# Editing a nanobody against a Lactococcus regulator of proteolysis

The starting design is a 125-residue nanobody that sits against its target, a negative regulator of proteolysis from Lactococcus, mainly through its CDR3 loop. All structures and binding outcomes here come from computer prediction, with nothing measured in a laboratory.

Target sequence: MIKVYYRNSCNSSKQALAWFEKYNIDVEKLKINKITKTELIKTLSLSDKGLKEIVKRSNKANSKAMKQITSLKEMSFNDGITTLLEHPSLLQTPIILEGDKFLVGYNADEIRQFLPPEYRRKALR

Starting nanobody: QVQLQESGGGLVQPGGSLRLSCAASGLRISISIMGWFRQAPGKEREFVAMIRGSGGSTDYADSVKGRFTISRDNGKNTVYLQMDSLKPEDTAVYYCAAGFQGFRSDYSPSGYASWGQGTQVTVSS

This is the structural model for those sequences.
Amino acid sequence: MIKVYYRNSCNSSKQALAWFEKYNIDVEKLKINKITKTELIKTLSLSDKGLKEIVKRSNKANSKAMKQITSLKEMSFNDGITTLLEHPSLLQTPIILEGDKFLVGYNADEIRQFLPPEYRRKALR
Amino acid sequence: QVQLQESGGGLVQPGGSLRLSCAASGLRISISIMGWFRQAPGKEREFVAMIRGSGGSTDYADSVKGRFTISRDNGKNTVYLQMDSLKPEDTAVYYCAAGFQGFRSDYSPSGYASWGQGTQVTVSS
């Protein structure tokens, strides 16, 4: 089951949810504050960019959020994860998970990894 | 779930060699920060070596430089610690650890998310 952790005020979340609806792909929609420690660690384990990939980028965060994100980089892993779970507003949305597949943010090419095999074959033709 | 399994420990005479292995599941070592730590009786766990996922750069504690070599086999998802010219001071339980990019530098145990159970290395005549 594909899980989509989203935020209502996020255009990338809206784009991802619309894309799944367009392709008639059922997903479990979860607000970002429902993300668990296990799911954050799973996302990090799949990411070659690590923390940088899962937090809001400078163009998406106000100055207060950017100060908090900067302070994360000075924290140990354990403290950093705790801070993210307490402050999910620092996370980039959407966070999309299915088994060993993940995507953070919206990307029109990378989101295709979530197509069922028959749709992916048809979409490539 | 991330799991790390160390092996290859044992009893060896001073000047001898051992090769430790750490088999990983639930994460890809090619994109993770992997480290070896050790803990002698009555002492705190101390950094031995690390290998970074991107680029594969390595770092070592001063006490082991030139004697120990960290390496990995991405196909087997396994990290190794080759230990040469062993000294009685190297006697400890050796732990494999896994971390993620972007948090504070990981010469300390607090920078690592997952740990193995440890393997005993004893250097004695």

Numbering runs sequentially along each chain, without an antibody scheme. In the binder's CDR3, F100, F103 and A113 gather around target F77, with the phenylalanines also covering nearby helical surface. Binder Q101 forms a backbone hydrogen bond with target L51, and binder R104 runs along target K73, E74 and M75. From CDR1, I31 rests on target D48. Each round edits the binder in the working design, the best version so far.

Round 1. Problem: Would adopting I31→T + Y107→N improve predicted binding? Solution: Yes, an improvement, and it becomes the working design. The smaller, polar T31 still rests on target D48, while CDR3 position 107 makes no lasting contact before or after. Elsewhere CDR1 engages: G26's backbone hydrogen-bonds to target S45, and R28 bonds to target L46's backbone and forms a salt bridge with D48. Threonine may suit an acidic neighbour better than isoleucine, but neither edit is tested alone.

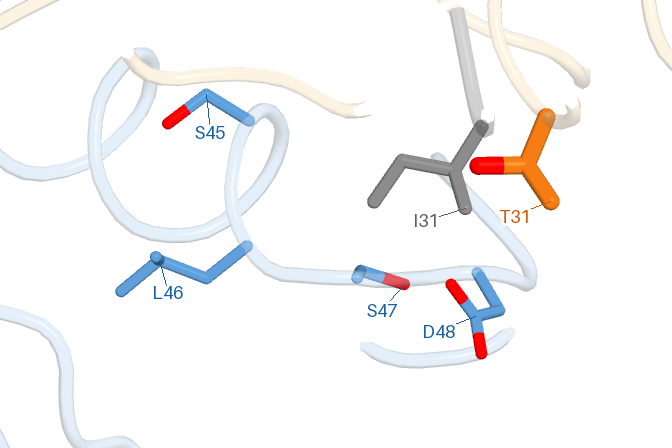
I31→T near target S45, L46, S47 and D48, with the old side chain gray, the new one orange and target residues blue. Here and below, any dashes link polar atoms that lie close in one sampled model; some don't hold up in repeat predictions, and the text doesn't count them.

Round 2. Problem: Evaluate R104→S: is the predicted binder better, worse or equivalent? Solution: Much worse. Serine keeps the backbone bond to target M75 and still touches E74, but loses arginine's hydrogen bonds to K73 and E74 and its packing against M75. Binder D106 and S110 gain bonds to target F77 and N78, yet the new G26 and R28 contacts vanish, suggesting the change reaches beyond CDR3.

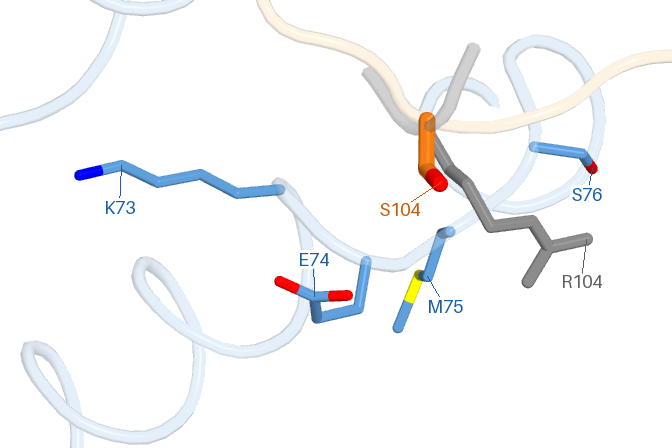
R104→S beside target K73, E74, M75 and S76.

Round 3. Problem: Is R104→S + S105→G neutral for predicted binding? Solution: No, it's detrimental. S104 hydrogen-bonds to the backbone of target E74 and M75, and position 105, previously unengaged, makes a backbone bond with target F77. Glycine's flexibility may soften the setback seen with serine alone. Still, binder G26, R28 and S110 lose their bonds to target S45, L46 and F77, respectively.

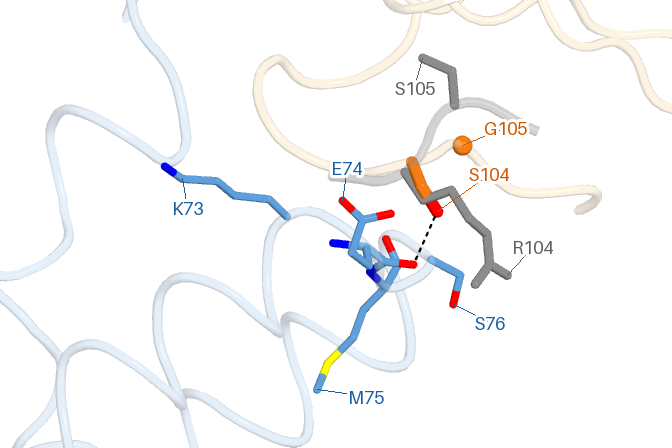
R104→S + S105→G beside target K73 through S76.

Round 4. Problem: Is R52→N + G55→D + R104→S + S105→G predicted to bind worse than the working design? Solution: No, it's better, and all four edits carry forward. S104 bonds to the backbone of target K73 and M75 and touches E74; G105 is unengaged. CDR1 keeps its hold, although binder Q101 loses a bond to target D48 and binder F103 leaves target L44. Only the CDR2 pair, R52→N + G55→D, separates this from round 3. Neither position contacts the target steadily, so their help is presumably indirect, perhaps through charge or loop shape.

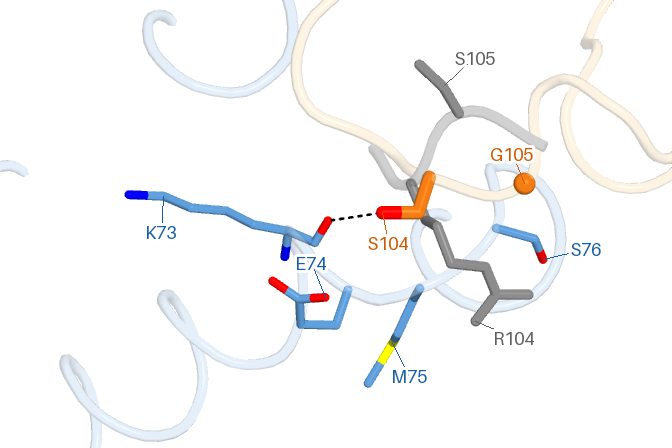
The R104→S and S105→G edits of this variant, with target K73 through S76.

Round 5. Problem: Would switching to A113→W strengthen predicted binding? Solution: No, a large setback. Tryptophan keeps alanine's contact with target F77 and reaches I41 too. However, binder G26 and L27 let go of target S45, and binder S110 loses its backbone bond to F77. The bulky ring probably wedges the surrounding loops away.

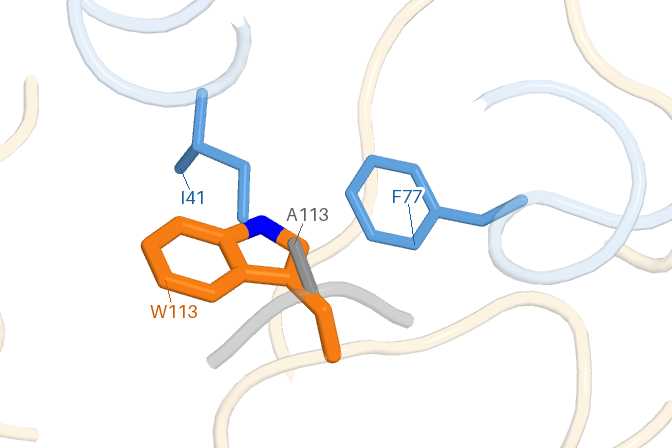
A113→W next to target I41 and F77.

Round 6. Problem: How does R28→Y compare in the prediction: better, worse or equivalent? Solution: Far worse. Arginine supplies a salt bridge to target D48 and a hydrogen bond to L46's backbone. Tyrosine, uncharged and less flexible, finds no stable contact, and binder S110 stops resting against target N78. This acidic spot appears to favor a long, positive side chain.

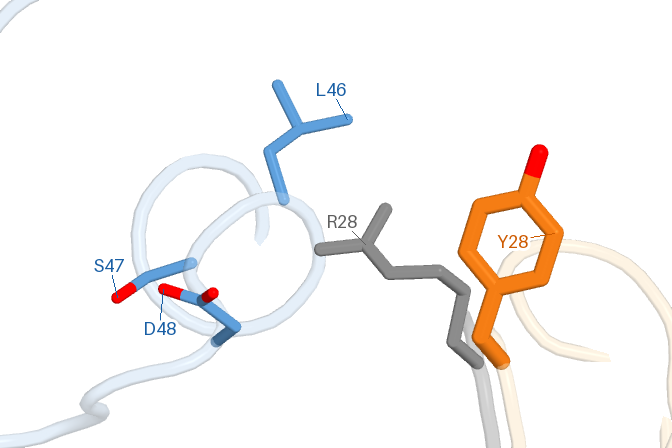
R28→Y near target L46, S47 and D48.

Round 7. Problem: Does S104→T leave predicted binding unchanged? Solution: No, it's strongly detrimental. Serine lies along target K73, E74 and M75, whereas with threonine the model cannot place the binder reliably. Threonine keeps the hydroxyl but branches close to the backbone, which might disturb the loop shape needed for hydrogen bonding here.

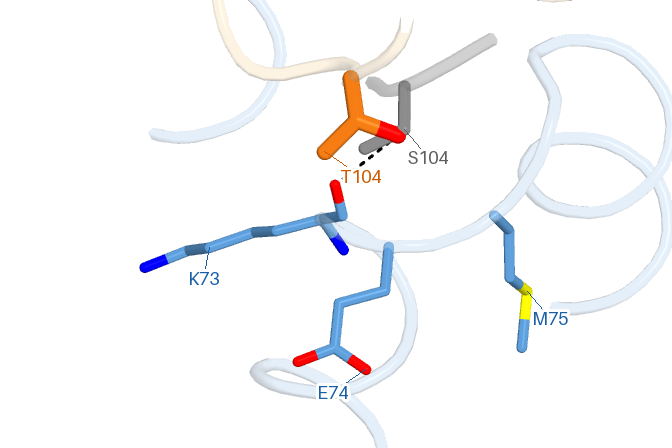
S104→T beside target K73, E74 and M75.

Round 8. Problem: Is R28→H + S104→F expected to bind worse than the working design? Solution: Yes, much worse. F104 makes backbone bonds with target K73 and M75 and leans on E74 and M75, so bulk can fit here, and binder F103 regains target L44. But H28 loses arginine's links to target L46 and D48, while binder G26 and L27 leave target S45 and S110 loses its bond to target F77. Round 6 makes the missing arginine a suspect, though the edits are not separated.

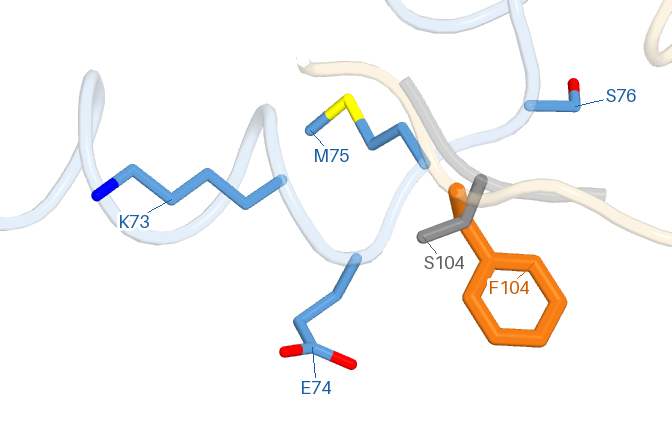
S104→F beside target K73 through S76.

Round 9. Problem: Would G26→P + F100→K give us a better predicted binder? Solution: No, a major setback, with no trustworthy placement on the target. G26 bonds through its backbone to target S45, and proline would stiffen that backbone and remove its amide hydrogen. F100 covers target I41, L44, S45 and F77, a largely greasy patch where lysine's charge would be unwelcome. Either edit could be responsible.

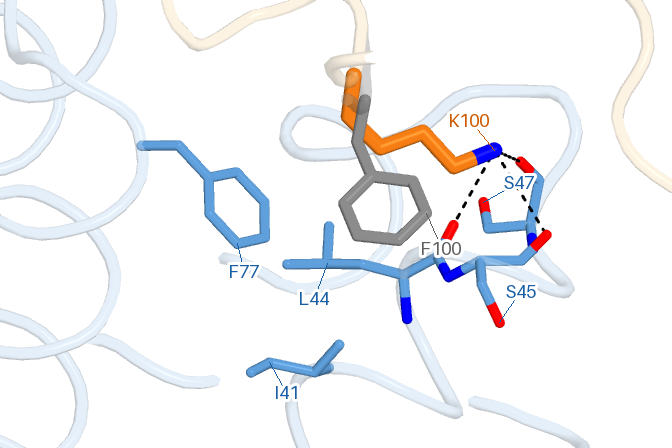
F100→K among target I41, L44, S45, S47 and F77.

Round 10. Problem: Evaluate F100→I + F103→T + S110→Y + Y112→F: better, worse or equivalent as modelled? Solution: Much worse, and the binding arrangement becomes uncertain. Both rings flanking target F77 go, including F103, which also meets target L51, S76 and G80. Tyrosine adds bulk where S110 bonds to the backbone of target F77 and N78, residues that binder Y112 only grazes. Lost aromatic packing is a plausible cause, but no edit is isolated.

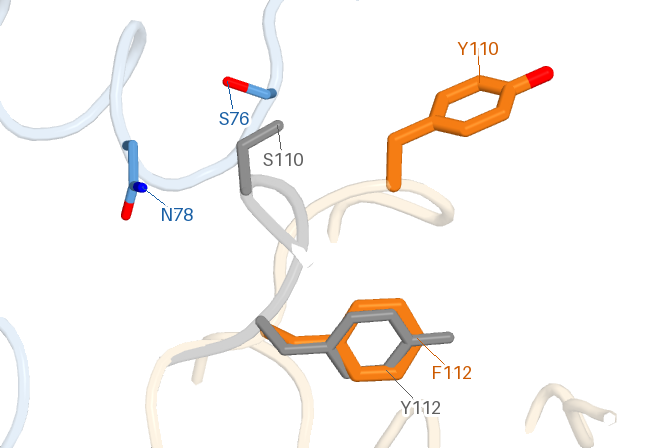
S110→Y + Y112→F near target S76 and N78, with the variant overlaid on the earlier design's pose.

Round 11. Problem: Is F100→L + F103→M + S104→T + S110→G a neutral change in the prediction? Solution: No, it's very detrimental, yielding no dependable complex. Leucine and methionine stay hydrophobic but lack flat rings to set against target F77, and glycine could loosen position 110 beside target N78. Since S104→T has this effect alone, we learn little about the other edits.

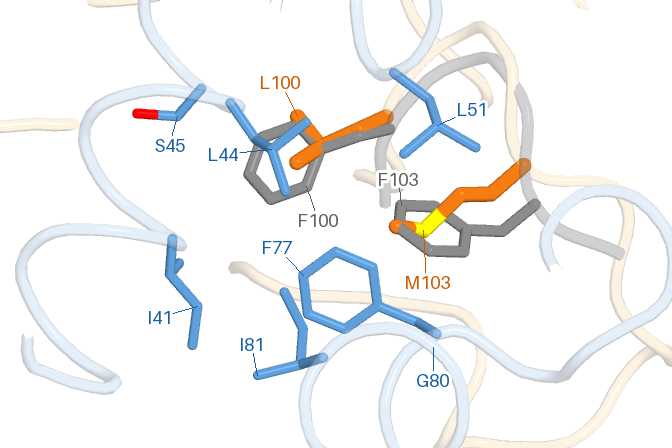
F100→L + F103→M among target I41, L44, L51, F77, G80 and I81.

Round 12. Problem: Is Q101→S a worse predicted binder than the working design? Solution: Yes, far worse, and the model settles on no convincing position for it. Q101's hydrogen bond with target L51 uses backbone atoms, which serine also has, so the contacts don't explain this. Glutamine may help shape CDR3.

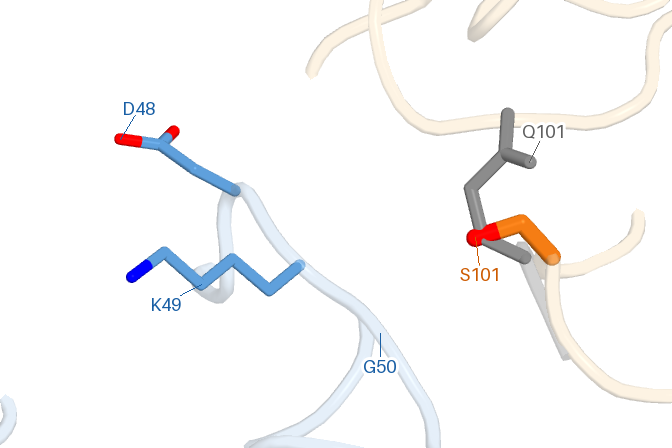
Q101→S near target D48, K49 and G50.

Round 13. Problem: Would trading the working design for R28→Y + F100→Y + Q101→M + F103→N help predicted binding? Solution: No, a severe setback, without a reliable docking position. The edits remove the charge facing target D48, add a hydroxyl at the greasy I41 and L44 patch, and replace the glutamine bonded to L51. They also put a small polar amide where F103 meets target F77. R28→Y is already costly alone; the others' shares are unknown.

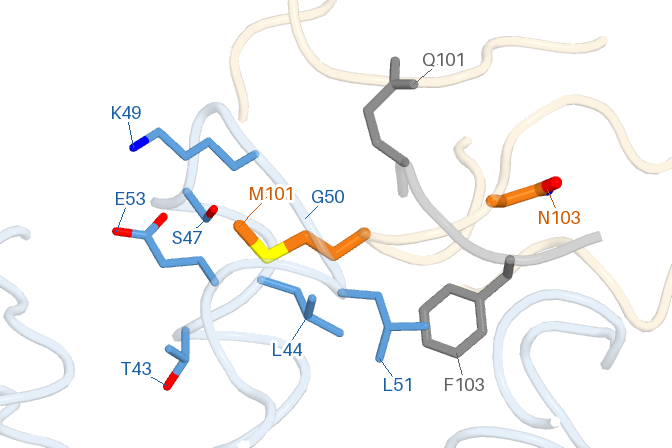
Q101→M + F103→N near target L44, S47, G50 and L51, with the variant overlaid on the earlier design's pose.

Round 14. Problem: Is R28→F + F100→Y + Q101→Y + G102→T computed to be better, worse or equivalent? Solution: Far worse, with the binder's placement unresolved. Phenylalanine cannot reproduce R28's salt bridge to target D48. The other edits enlarge consecutive CDR3 residues: F100 by target F77, Q101 by L51, and G102, which just brushes L51 and K73. Crowding is possible, but blame cannot be assigned.

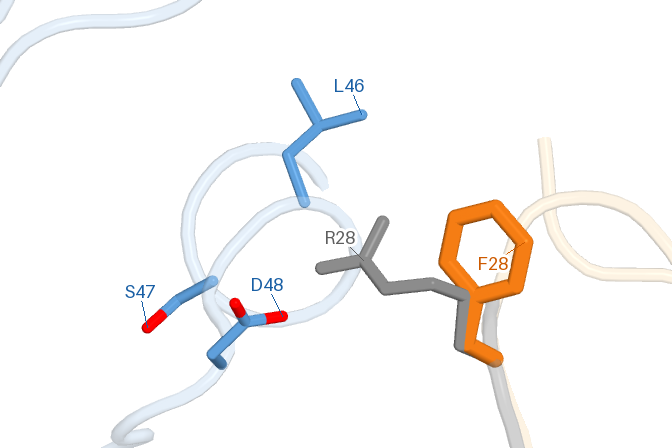
R28→F near target L46, S47 and D48, with the variant overlaid on the earlier design's pose.

Round 15. Problem: Is A113→I neutral as far as modelled binding goes? Solution: No, it's highly detrimental. Isoleucine meets target S45 in place of alanine's partner, F77. Binder F103 regains target L44 and S104 adds bonds to target E74 and M75, but binder G26 and L27 lose target S45 and R28 loses L46. As with tryptophan, a larger residue here seems to displace CDR1.

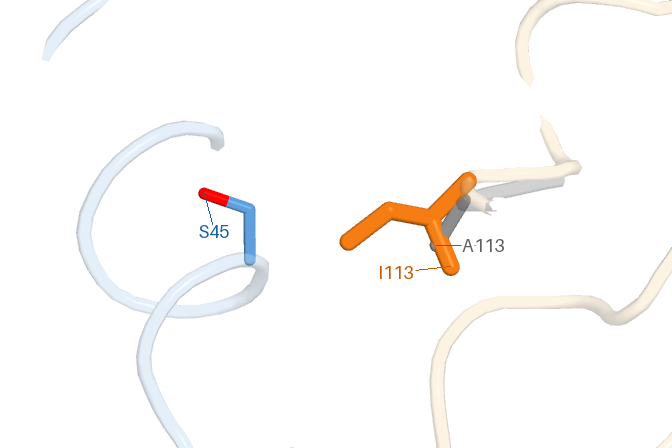
A113→I beside target S45, with the old binder overlaid on the new pose.

Round 16. Problem: Does G102→R fall below the working design in predicted binding? Solution: Yes, far below, and no credible bound arrangement emerges. Glycine only skims target L51 and K73. Arginine would bring bulk and positive charge near that lysine, and may also prevent a turn that glycine allows.

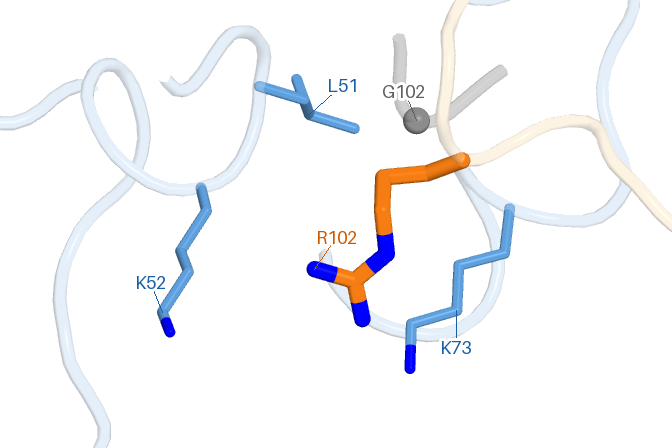
G102→R near target L51, K52 and K73.

Round 17. Problem: Would moving to F100→V improve the predicted binder? Solution: No, a large setback. Valine keeps target L44 and F77 and picks up G50, but loses I41 and S45. Binder F103 regains target L44 and S104 adds a backbone bond to target K73, while binder G26 and L27 leave S45 and S110 loses its F77 bond. Valine is hydrophobic but apparently too small to span this patch.

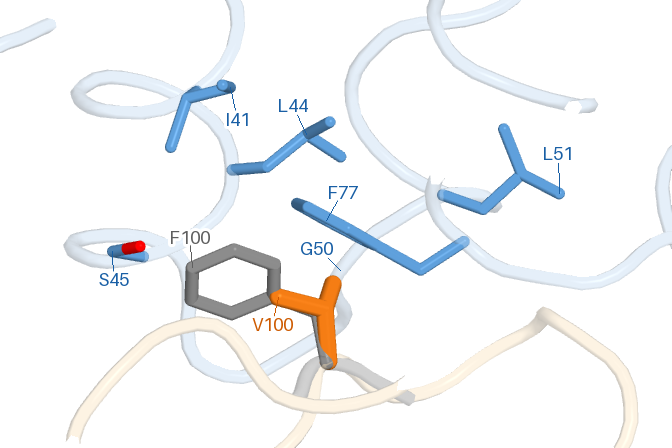
F100→V among target I41, L44, S45, G50, L51 and F77.

Round 18. Problem: Evaluate D106→L: a better, worse or equivalent predicted binder? Solution: Better, and the edit is kept. Neither aspartate nor leucine holds a contact with the target at this CDR3 position, so the contacts offer no explanation. Replacing a charge with a hydrophobic side chain might steady the loop.

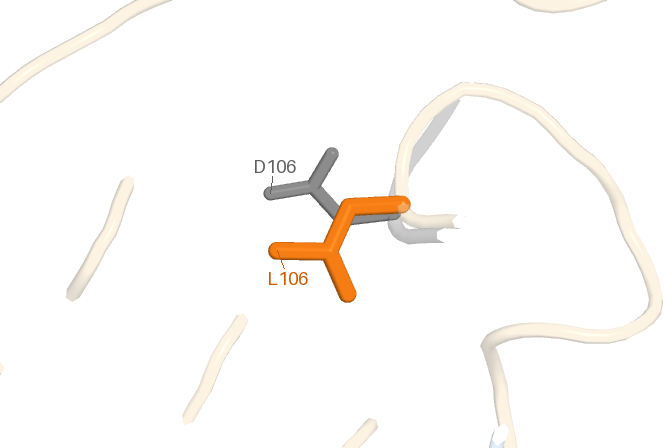
D106→L, with no target residue near enough to draw.

The best design overall comes from round 18 and carries I31→T + R52→N + G55→D + R104→S + S105→G + D106→L + Y107→N. It is predicted to bind far better than the start, with a confidently modelled interface.

Final nanobody: QVQLQESGGGLVQPGGSLRLSCAASGLRISTSIMGWFRQAPGKEREFVAMINGSDGSTDYADSVKGRFTISRDNGKNTVYLQMDSLKPEDTAVYYCAAGFQGFSGLNSPSGYASWGQGTQVTVSS

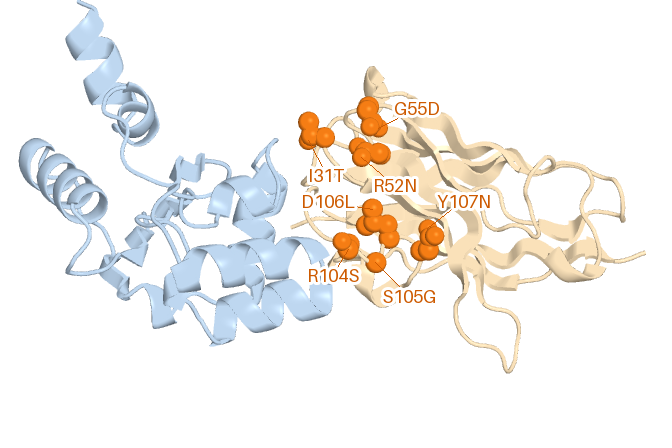
The whole final complex, with the target pale blue, the binder pale orange and side chains that differ from the start as orange spheres.

So what does this target want? The predictions favor an interface built around its F77, with binder F100 spanning the I41, L44 and S45 patch and binder F103 on the L51 and G80 side. Both are best left as phenylalanine, though only position 100 is tested alone. Backbone hydrogen bonds secure this core: binder Q101 to target L51, S104 to K73 and M75, and S110 to F77 and N78. Glutamine is preferred at 101, glycine at 102 and a small alanine at 113. Serine at 104 is favored only alongside G105 and the CDR2 edits.

The predictions also favor keeping CDR1 seated, with G26 and L27 against target S45 and T31 against D48. Arginine at 28 outperforms tyrosine, although its salt bridge is not among the final model's steady contacts. They disfavor bulk at 102 or 113, threonine at 104, shortening Q101 and shrinking F100, and new local contacts repeatedly fail to make up for losing CDR1's hold. Positions outside the interface deserve attention too, since the CDR2 pair and D106→L improve predicted binding without steady contacts of their own.